# Design review: a minibinder against a HicA-like toxin

A histidine on a β-strand marked this site on the HicA-like toxin of a bacterial HicAB toxin-antitoxin system. It shared the surface with nonpolar side chains and many lysines and arginines. The binder was a 64-residue miniprotein. All structures and outcomes here were computational predictions, with no experimental measurement behind them.

Target sequence: MSGTKRKCKLVKAILTNCKHVSFEDMDKLLRAFGYEPKQPRGGSSHFVYRKKGAMPITIPFKRPFLKEVYVKQVIKLLKLEEFYEEECE

Starting binder: EVDELIDEFLDLFDEVVERVDDEGLLEAFMAKNMILMFYYENGEDDGAIEMIESLSEELYEVMQ

Co-folded model of the target and the binder:
Amino acid sequence: MSGTKRKCKLVKAILTNCKHVSFEDMDKLLRAFGYEPKQPRGGSSHFVYRKKGAMPITIPFKRPFLKEVYVKQVIKLLKLEEFYEEECE
Amino acid sequence: EVDELIDEFLDLFDEVVERVDDEGLLEAFMAKNMILMFYYENGEDDGAIEMIESLSEELYEVMQ
Repeated sequence: MSGTKRKCKLVKAILTNCKHVSFEDMDKLLRAFGYEPKQPRGGSSHFVYRKKGAMPITIPFKRPFLKEVYVKQVIKLLKLEEFYEEECE
Repeated sequence: EVDELIDEFLDLFDEVVERVDDEGLLEAFMAKNMILMFYYENGEDDGAIEMIESLSEELYEVMQ
């Protein structure tokens, strides 16, 4: 119950303002959906989020906000609009 | 080795994202990047290297 409520809060924030999503906001969302971050061994500024059975998601560590293309990719891949309609409304 | 190639590729990719305004083109690049990272993360080095080479060519062309 509390886990779904937290997901709904994180998803709502991202859906309502996809141009102002920080790396920390994205990290919280991906972890809430079961992804875990891993940095490539070469020390790149990118994090690869992995979840068993899912395609990896690469997110750069950038401030203050992530480029919209990364946010939109996550919205589409995780079907966040459908999730919100089905689970959060 | 593949780790260094991934590092260099991801830096190039981020530069393209910063410069290019074509949303549809960026979405296509994002999809290819995801497939590339799938190969890399699963230890499919030959597949990852092949995709690095082909996608880097596309990225350099866009940066002209």

The binder's first helix ran past that histidine, target His46, and the target loops carrying Arg41, Ser44 and Lys62. Its second helix stretched from the target helix around Tyr70 to target Val48 and Arg50. Every change was made in the binder, on the best design so far.

## Trial 1: Leu26→Pro

The Leu26→Pro variant looked like a worse binder than the starting design in the prediction, and was dropped. Binder Leu26, in the second helix, had only grazed target Val69. Proline made no lasting contact, and the salt bridge from binder Glu23 to target Lys72 disappeared. Lacking a backbone amide hydrogen, proline probably disturbed the helix that positioned this glutamate.

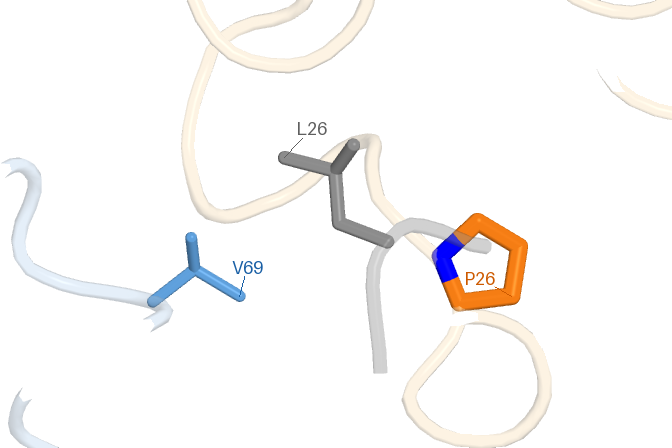
Leu26→Pro beside target Val69, with the old side chain gray, the new one orange and the target blue. Here and below, any dashes link polar atoms that lie close in one sampled model; the text goes by what most predictions agree on, which may be fewer bonds.

## Trial 2: Glu1→Asp/Glu27→Lys

Under Glu1→Asp/Glu27→Lys, predicted affinity hardly moved, and the starting design stayed. The binder's first residue lost a faint touch on target Arg41. In the second helix, binder Glu27 had paired with target Lys76, whereas lysine found no steady partner. That salt bridge therefore seemed to contribute little in this design.

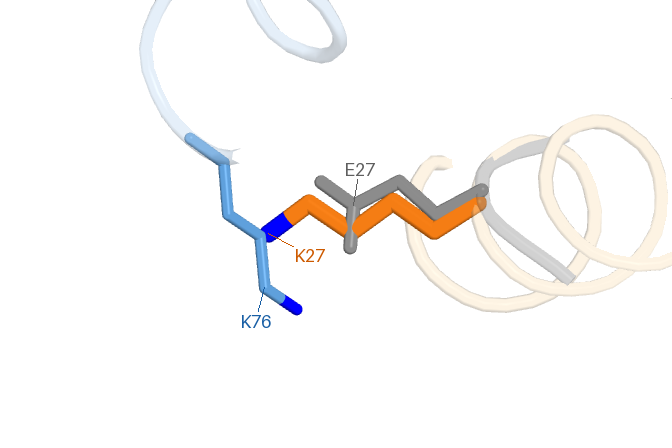
Glu27→Lys, shown with target Lys76.

## Trial 3: Asp7→Glu/Glu41→Leu

For Asp7→Glu/Glu41→Leu, the predicted call was greatly enhanced binding, and both changes were carried forward. In the first helix, binder Asp7 had rested against target Ser44. Glutamate, one carbon longer, hydrogen-bonded to that serine and formed a salt bridge with target Arg41.

In the second helix, binder Glu41 had lain against target Val48 and paired with target Arg50. Leucine gave up the charge pairing but still touched both, and added target Lys38 and Pro56. It plausibly suited this patch because the stems of lysine and arginine are themselves nonpolar. Binder Asp11 also gained a hydrogen bond to target His46, while binder Asp14 lost its bridge to target Lys62. Neither change was tested alone, so the credit belonged to the pair.

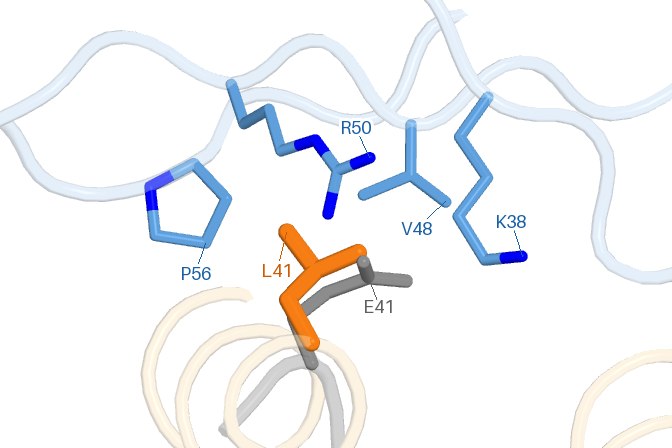
Glu41→Leu among target Lys38, Val48, Arg50 and Pro56.

## Trial 4: Met34→Trp/Met37→Ile

The Met34→Trp/Met37→Ile variant was predicted to bind far worse than the best design so far, and was set aside. Both methionines lay in the binder's second helix. Tryptophan kept target Met55 and Leu77 but exchanged target Pro56 for Gln73, while isoleucine held target Pro56 and lost Val48. The hydrogen bond from binder Asn33 to target Thr58 also went. Flexible methionines may have fitted this surface better than a rigid ring or a branched chain, though either change could have caused the drop.

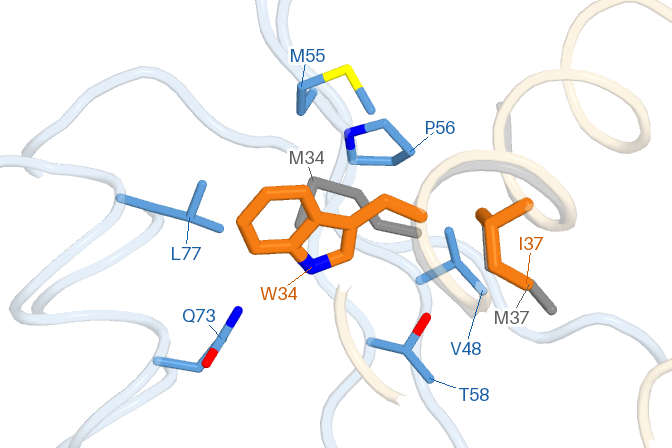
Met34→Trp/Met37→Ile with target Val48, Met55, Pro56, Thr58, Gln73 and Leu77.

## Trial 5: Glu7→Asp/Met34→Ala

As modelled, the Glu7→Asp/Met34→Ala variant engaged the target far less strongly than the best design so far did, and was not kept. Aspartate lost the bridge to target Arg41 and the hydrogen bond to target Ser44, merely brushing that loop. Alanine still met target Met55 but no longer reached target Pro56 or Leu77. Both shortenings removed contacts, and a new bridge from binder Asp3 to target Arg41 apparently could not compensate.

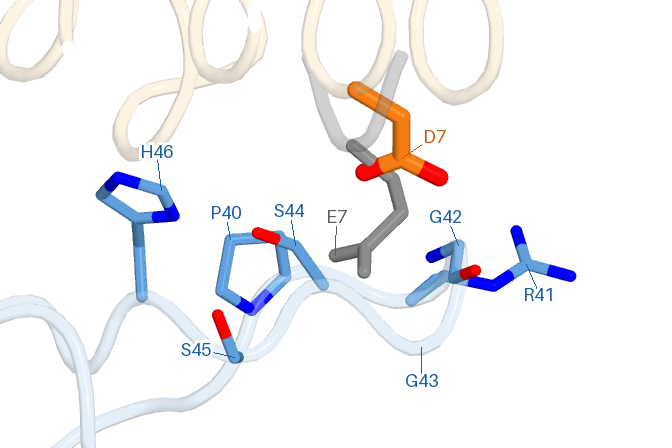
Glu7→Asp beside the target stretch from Pro40 to His46.

## Trial 6: Leu10→Gly

Leu10→Gly against the best design so far: much weaker by prediction, and discarded. Binder Leu10 had leaned on target His46 and Thr58, whereas glycine scarcely reached the histidine. Binder Asp3 and Ile6 also came away from target Pro40. This lone change showed that the position mattered, probably both for its packing and because glycine would loosen the first helix.

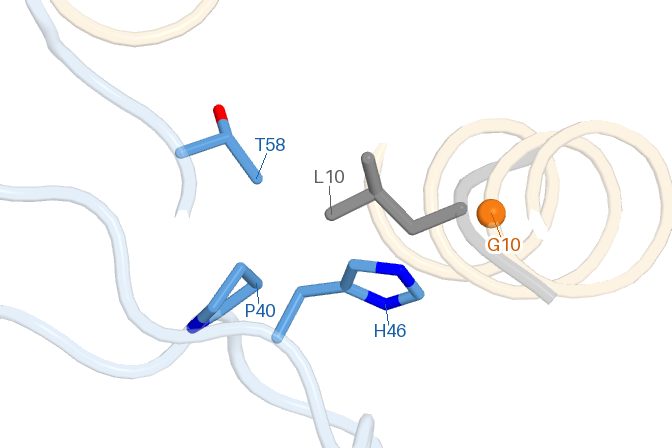
Leu10→Gly with target Pro40, His46 and Thr58.

## Trial 7: Glu4→Ile/Glu18→Asp

The Glu4→Ile/Glu18→Asp variant looked neither better nor worse in the prediction than the best design so far, which was retained. In the first helix, isoleucine gave up the bridge from binder Glu4 to target Arg41, and binder Glu7 lost its bridge to that arginine too. Binder residue 18 switched partners from target Lys67 to Lys62. These charge pairs with the target's loops appeared individually dispensable or interchangeable.

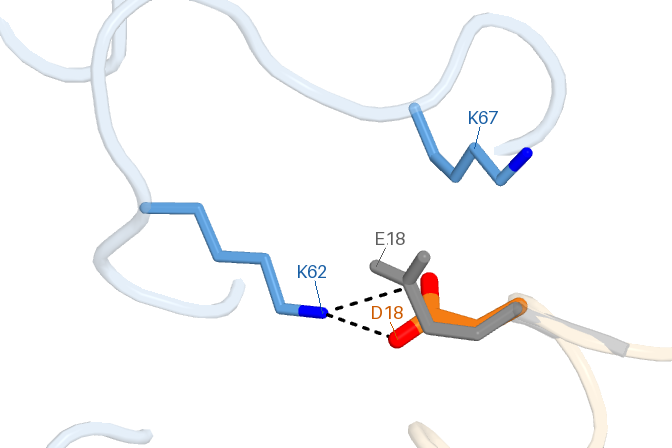
Glu18→Asp with target Lys62 and Lys67.

## Trial 8: Glu27→His/Met37→Leu

Under Glu27→His/Met37→Leu, computed affinity fell steeply, and neither change was kept. Histidine reduced the salt bridge with target Lys76 to a glancing touch. Leucine kept target Val48 but left target Pro56 for Thr58. Since losing the same bridge had been tolerated in trial 2, binder Met37 was the likelier source of the loss, although that earlier comparison involved a different background.

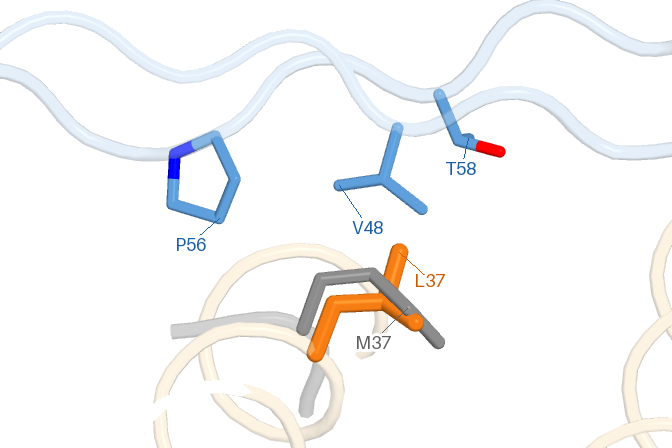
Met37→Leu with target Val48, Pro56 and Thr58.

## Trial 9: Glu18→Leu/Leu41→His

The predicted call on Glu18→Leu/Leu41→His was sharply reduced binding, and the variant was dropped. It could not be placed reliably on the target, so no new contacts explained the result. Binder Glu18 had paired with target Lys67, and binder Leu41 had nestled among target Lys38, Val48, Arg50 and Pro56. Removing an acid near lysine, or putting a polar ring in that patch, could each have been costly.

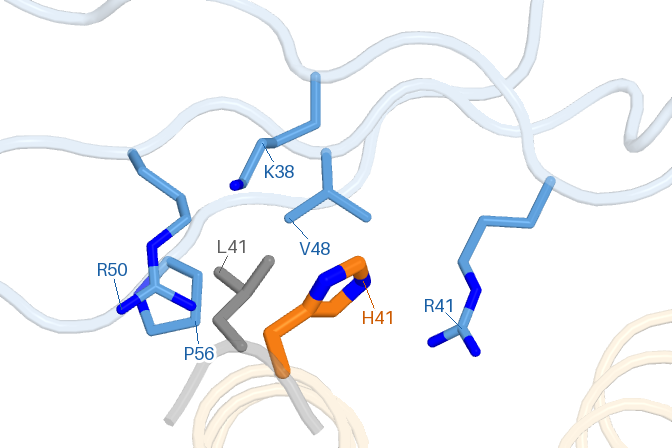
Leu41→His with target Lys38, Arg41, Val48, Arg50 and Pro56.

## Trial 10: Asp11→Asn/Met30→Leu

The Asp11→Asn/Met30→Leu variant was expected to bind better, and became the best design so far. In the first helix, asparagine lost the hydrogen bond that aspartate had made to target His46, which now bonded to the backbone of binder Leu10. In the second helix, leucine covered target Val69, Tyr70 and Gln73, just as methionine had. A less flexible side chain may have filled that space more cheaply, but the contacts did not clearly explain the gain or assign it to either change.

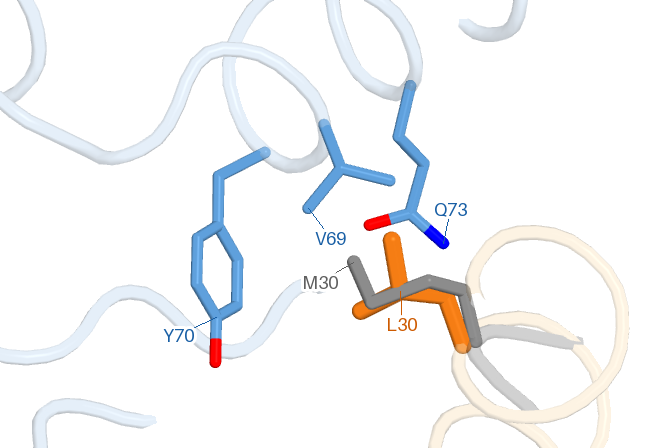
Met30→Leu against target Val69, Tyr70 and Gln73.

## Trial 11: Asn11→Ser/Phe38→Leu

The Asn11→Ser/Phe38→Leu variant was computed to engage the target much less strongly than the best design so far did, and was rejected. Serine lost a marginal touch on target His46, and binder Asp14 lost its hydrogen bond to that histidine. In the second helix, leucine still met target Met55 and Pro56. The broad phenylalanine ring may have covered them more fully, but the losses around the histidine offered another explanation.

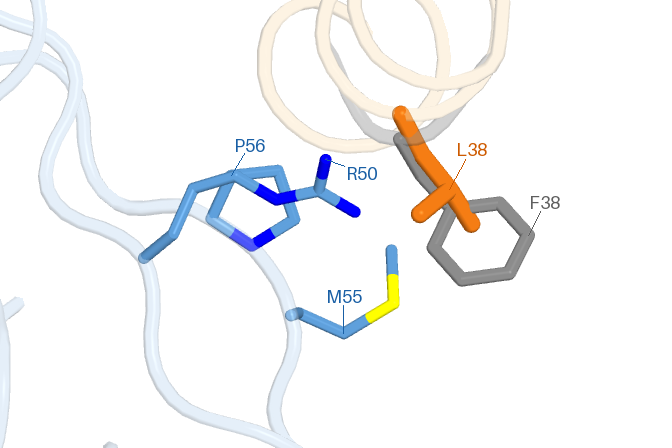
Phe38→Leu with target Arg50, Met55 and Pro56.

## Trial 12: Glu27→Gln/Leu41→Val

Glu27→Gln/Leu41→Val against the best design so far: far weaker as predicted, and not adopted. No dependable binding arrangement emerged. Glutamine removed the charge facing target Lys76. Valine, shorter than leucine and less suited to a helix, may have failed to span target Lys38, Val48, Arg50 and Pro56. If so, nonpolar character alone was not enough at binder position 41.

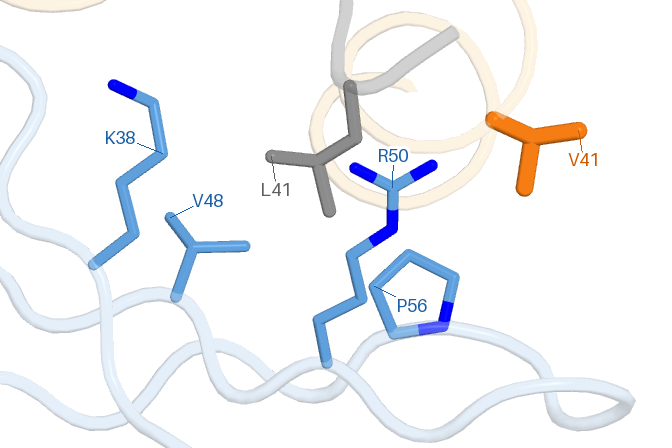
Leu41→Val, laid onto the earlier design's pose, with target Lys38, Val48, Arg50 and Pro56.

## Trial 13: Leu10→Gly/Glu18→Tyr

In the prediction, the Leu10→Gly/Glu18→Tyr variant looked like a far worse binder than the best design so far, and was discarded. Its placement was also uncertain. Glycine removed the side chain lying against target His46, and tyrosine replaced an acid that had bridged target Lys62 and Lys67. Glycine alone had been very damaging in trial 6, so this result said little about tyrosine.

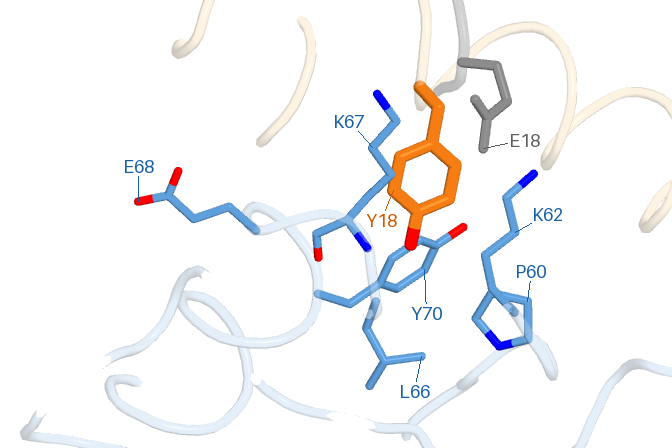
Glu18→Tyr, superimposed on the earlier design's pose, near target Pro60, Lys62, Lys67 and Tyr70.

## Trial 14: Val17→Leu/Met37→Asn

Under Val17→Leu/Met37→Asn, modelled affinity moved far downward, and both changes were left behind. Binder Val17, in the first helix, had touched target Lys67 and Tyr70, but leucine kept only the tyrosine. Asparagine, shorter and more polar than methionine, kept target Pro56 and lost Val48. Every replacement of binder Met37 had thus lost one of those partners, a suggestive pattern, although each came with another change.

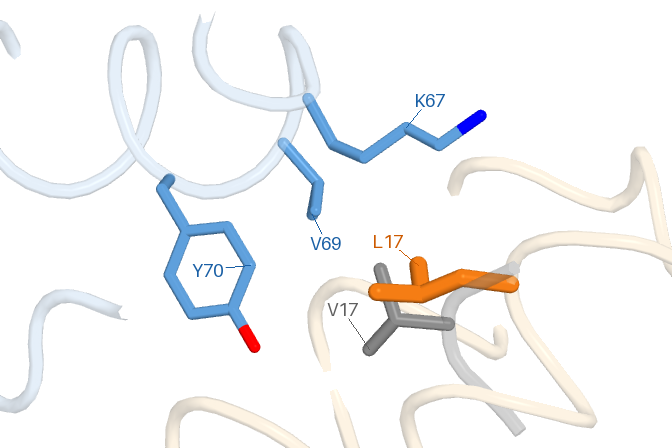
Val17→Leu with target Lys67, Val69 and Tyr70.

## Trial 15: Tyr40→Trp

For Tyr40→Trp, the predicted call was enhanced binding, and the change was carried forward. Binder Tyr40, in the second helix, had rested only on target Lys38. Tryptophan kept that contact and extended to target Pro40 and Val48, so its larger ring probably helped by covering more nonpolar surface. Meanwhile, target His46 traded hydrogen bonds with binder Leu10 and Asp14 for one with binder Asn11. Here the gain could be credited to a single change.

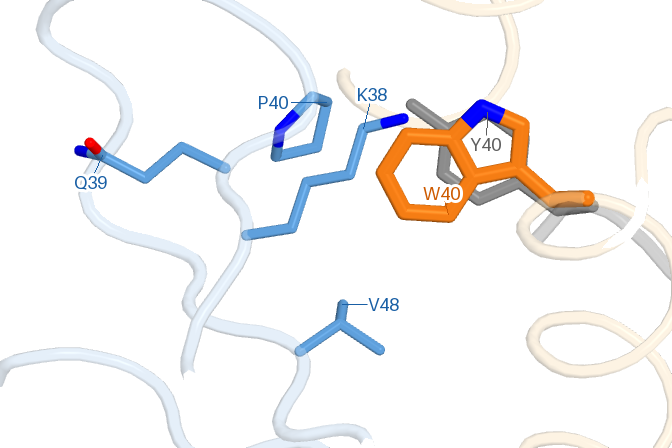
Tyr40→Trp with target Lys38, Gln39, Pro40 and Val48.

## Trial 16: Arg19→Lys/Glu23→Val

The Arg19→Lys/Glu23→Val variant was predicted to bind about as well as the best design so far, and was not taken up. Neither arginine nor lysine at binder position 19, in the first helix, had a stable target partner. Valine in the second helix abolished the bridge to target Lys72, while binder Glu7 regained one to target Arg41. The lost bridge was presumably either minor or offset.

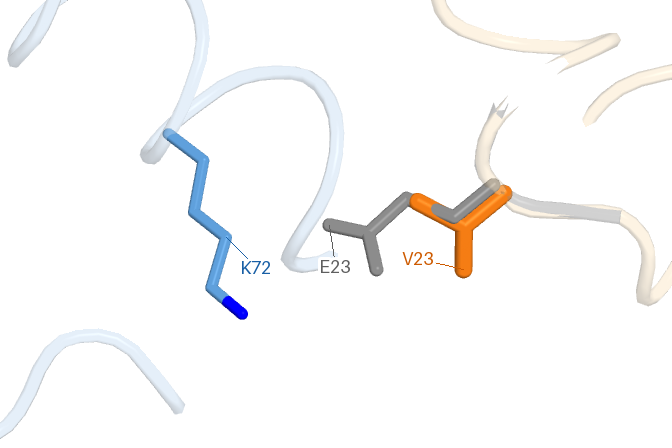
Glu23→Val, shown with target Lys72.

## The resulting design: Asp7→Glu/Asp11→Asn/Met30→Leu/Tyr40→Trp/Glu41→Leu

The best design overall came from trial 15 and included the changes from trials 3 and 10. It was predicted to bind far better than the starting design, with a confidently modelled interface.

Final binder: EVDELIEEFLNLFDEVVERVDDEGLLEAFLAKNMILMFYWLNGEDDGAIEMIESLSEELYEVMQ

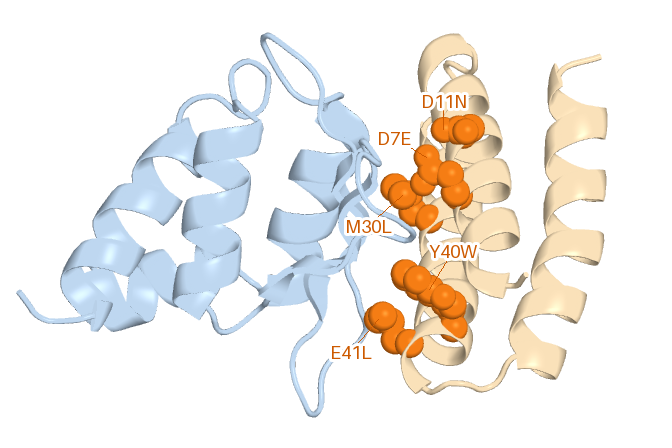
The whole final complex, with the target pale blue, the binder pale orange and the side chains that differ from the start as orange spheres.

## What this target wants from a binder

The predictions favored a closely fitted nonpolar face on the binder's second helix. Binder Trp40 and Leu41 together covered target Lys38, Pro40, Val48, Arg50 and Pro56. Flexible methionines at binder positions 34 and 37 and an aromatic ring at 38 suited the surface around target Met55 and Pro56, while binder Leu30 lay against the target helix. Of these preferences, only the tryptophan was tested alone.

On the binder's first helix, the predictions favored Leu10 against target His46. The best design also had a glutamate at position 7 long enough to bond to target Ser44, a polar asparagine at 11 and a compact valine at 17. Acids at binder positions 4, 18, 23 and 27 complemented the basic target, but individual salt bridges could shift or vanish with little predicted effect.

The predictions argued against proline at binder position 26 and glycine at 10. With the caution due to paired changes, they also argued against replacing binder Met34 or Met37, shrinking Phe38, or exchanging Leu41 for valine or histidine. Despite the target's many positive charges, side-chain shape and reach appeared to matter more than any one charge pair.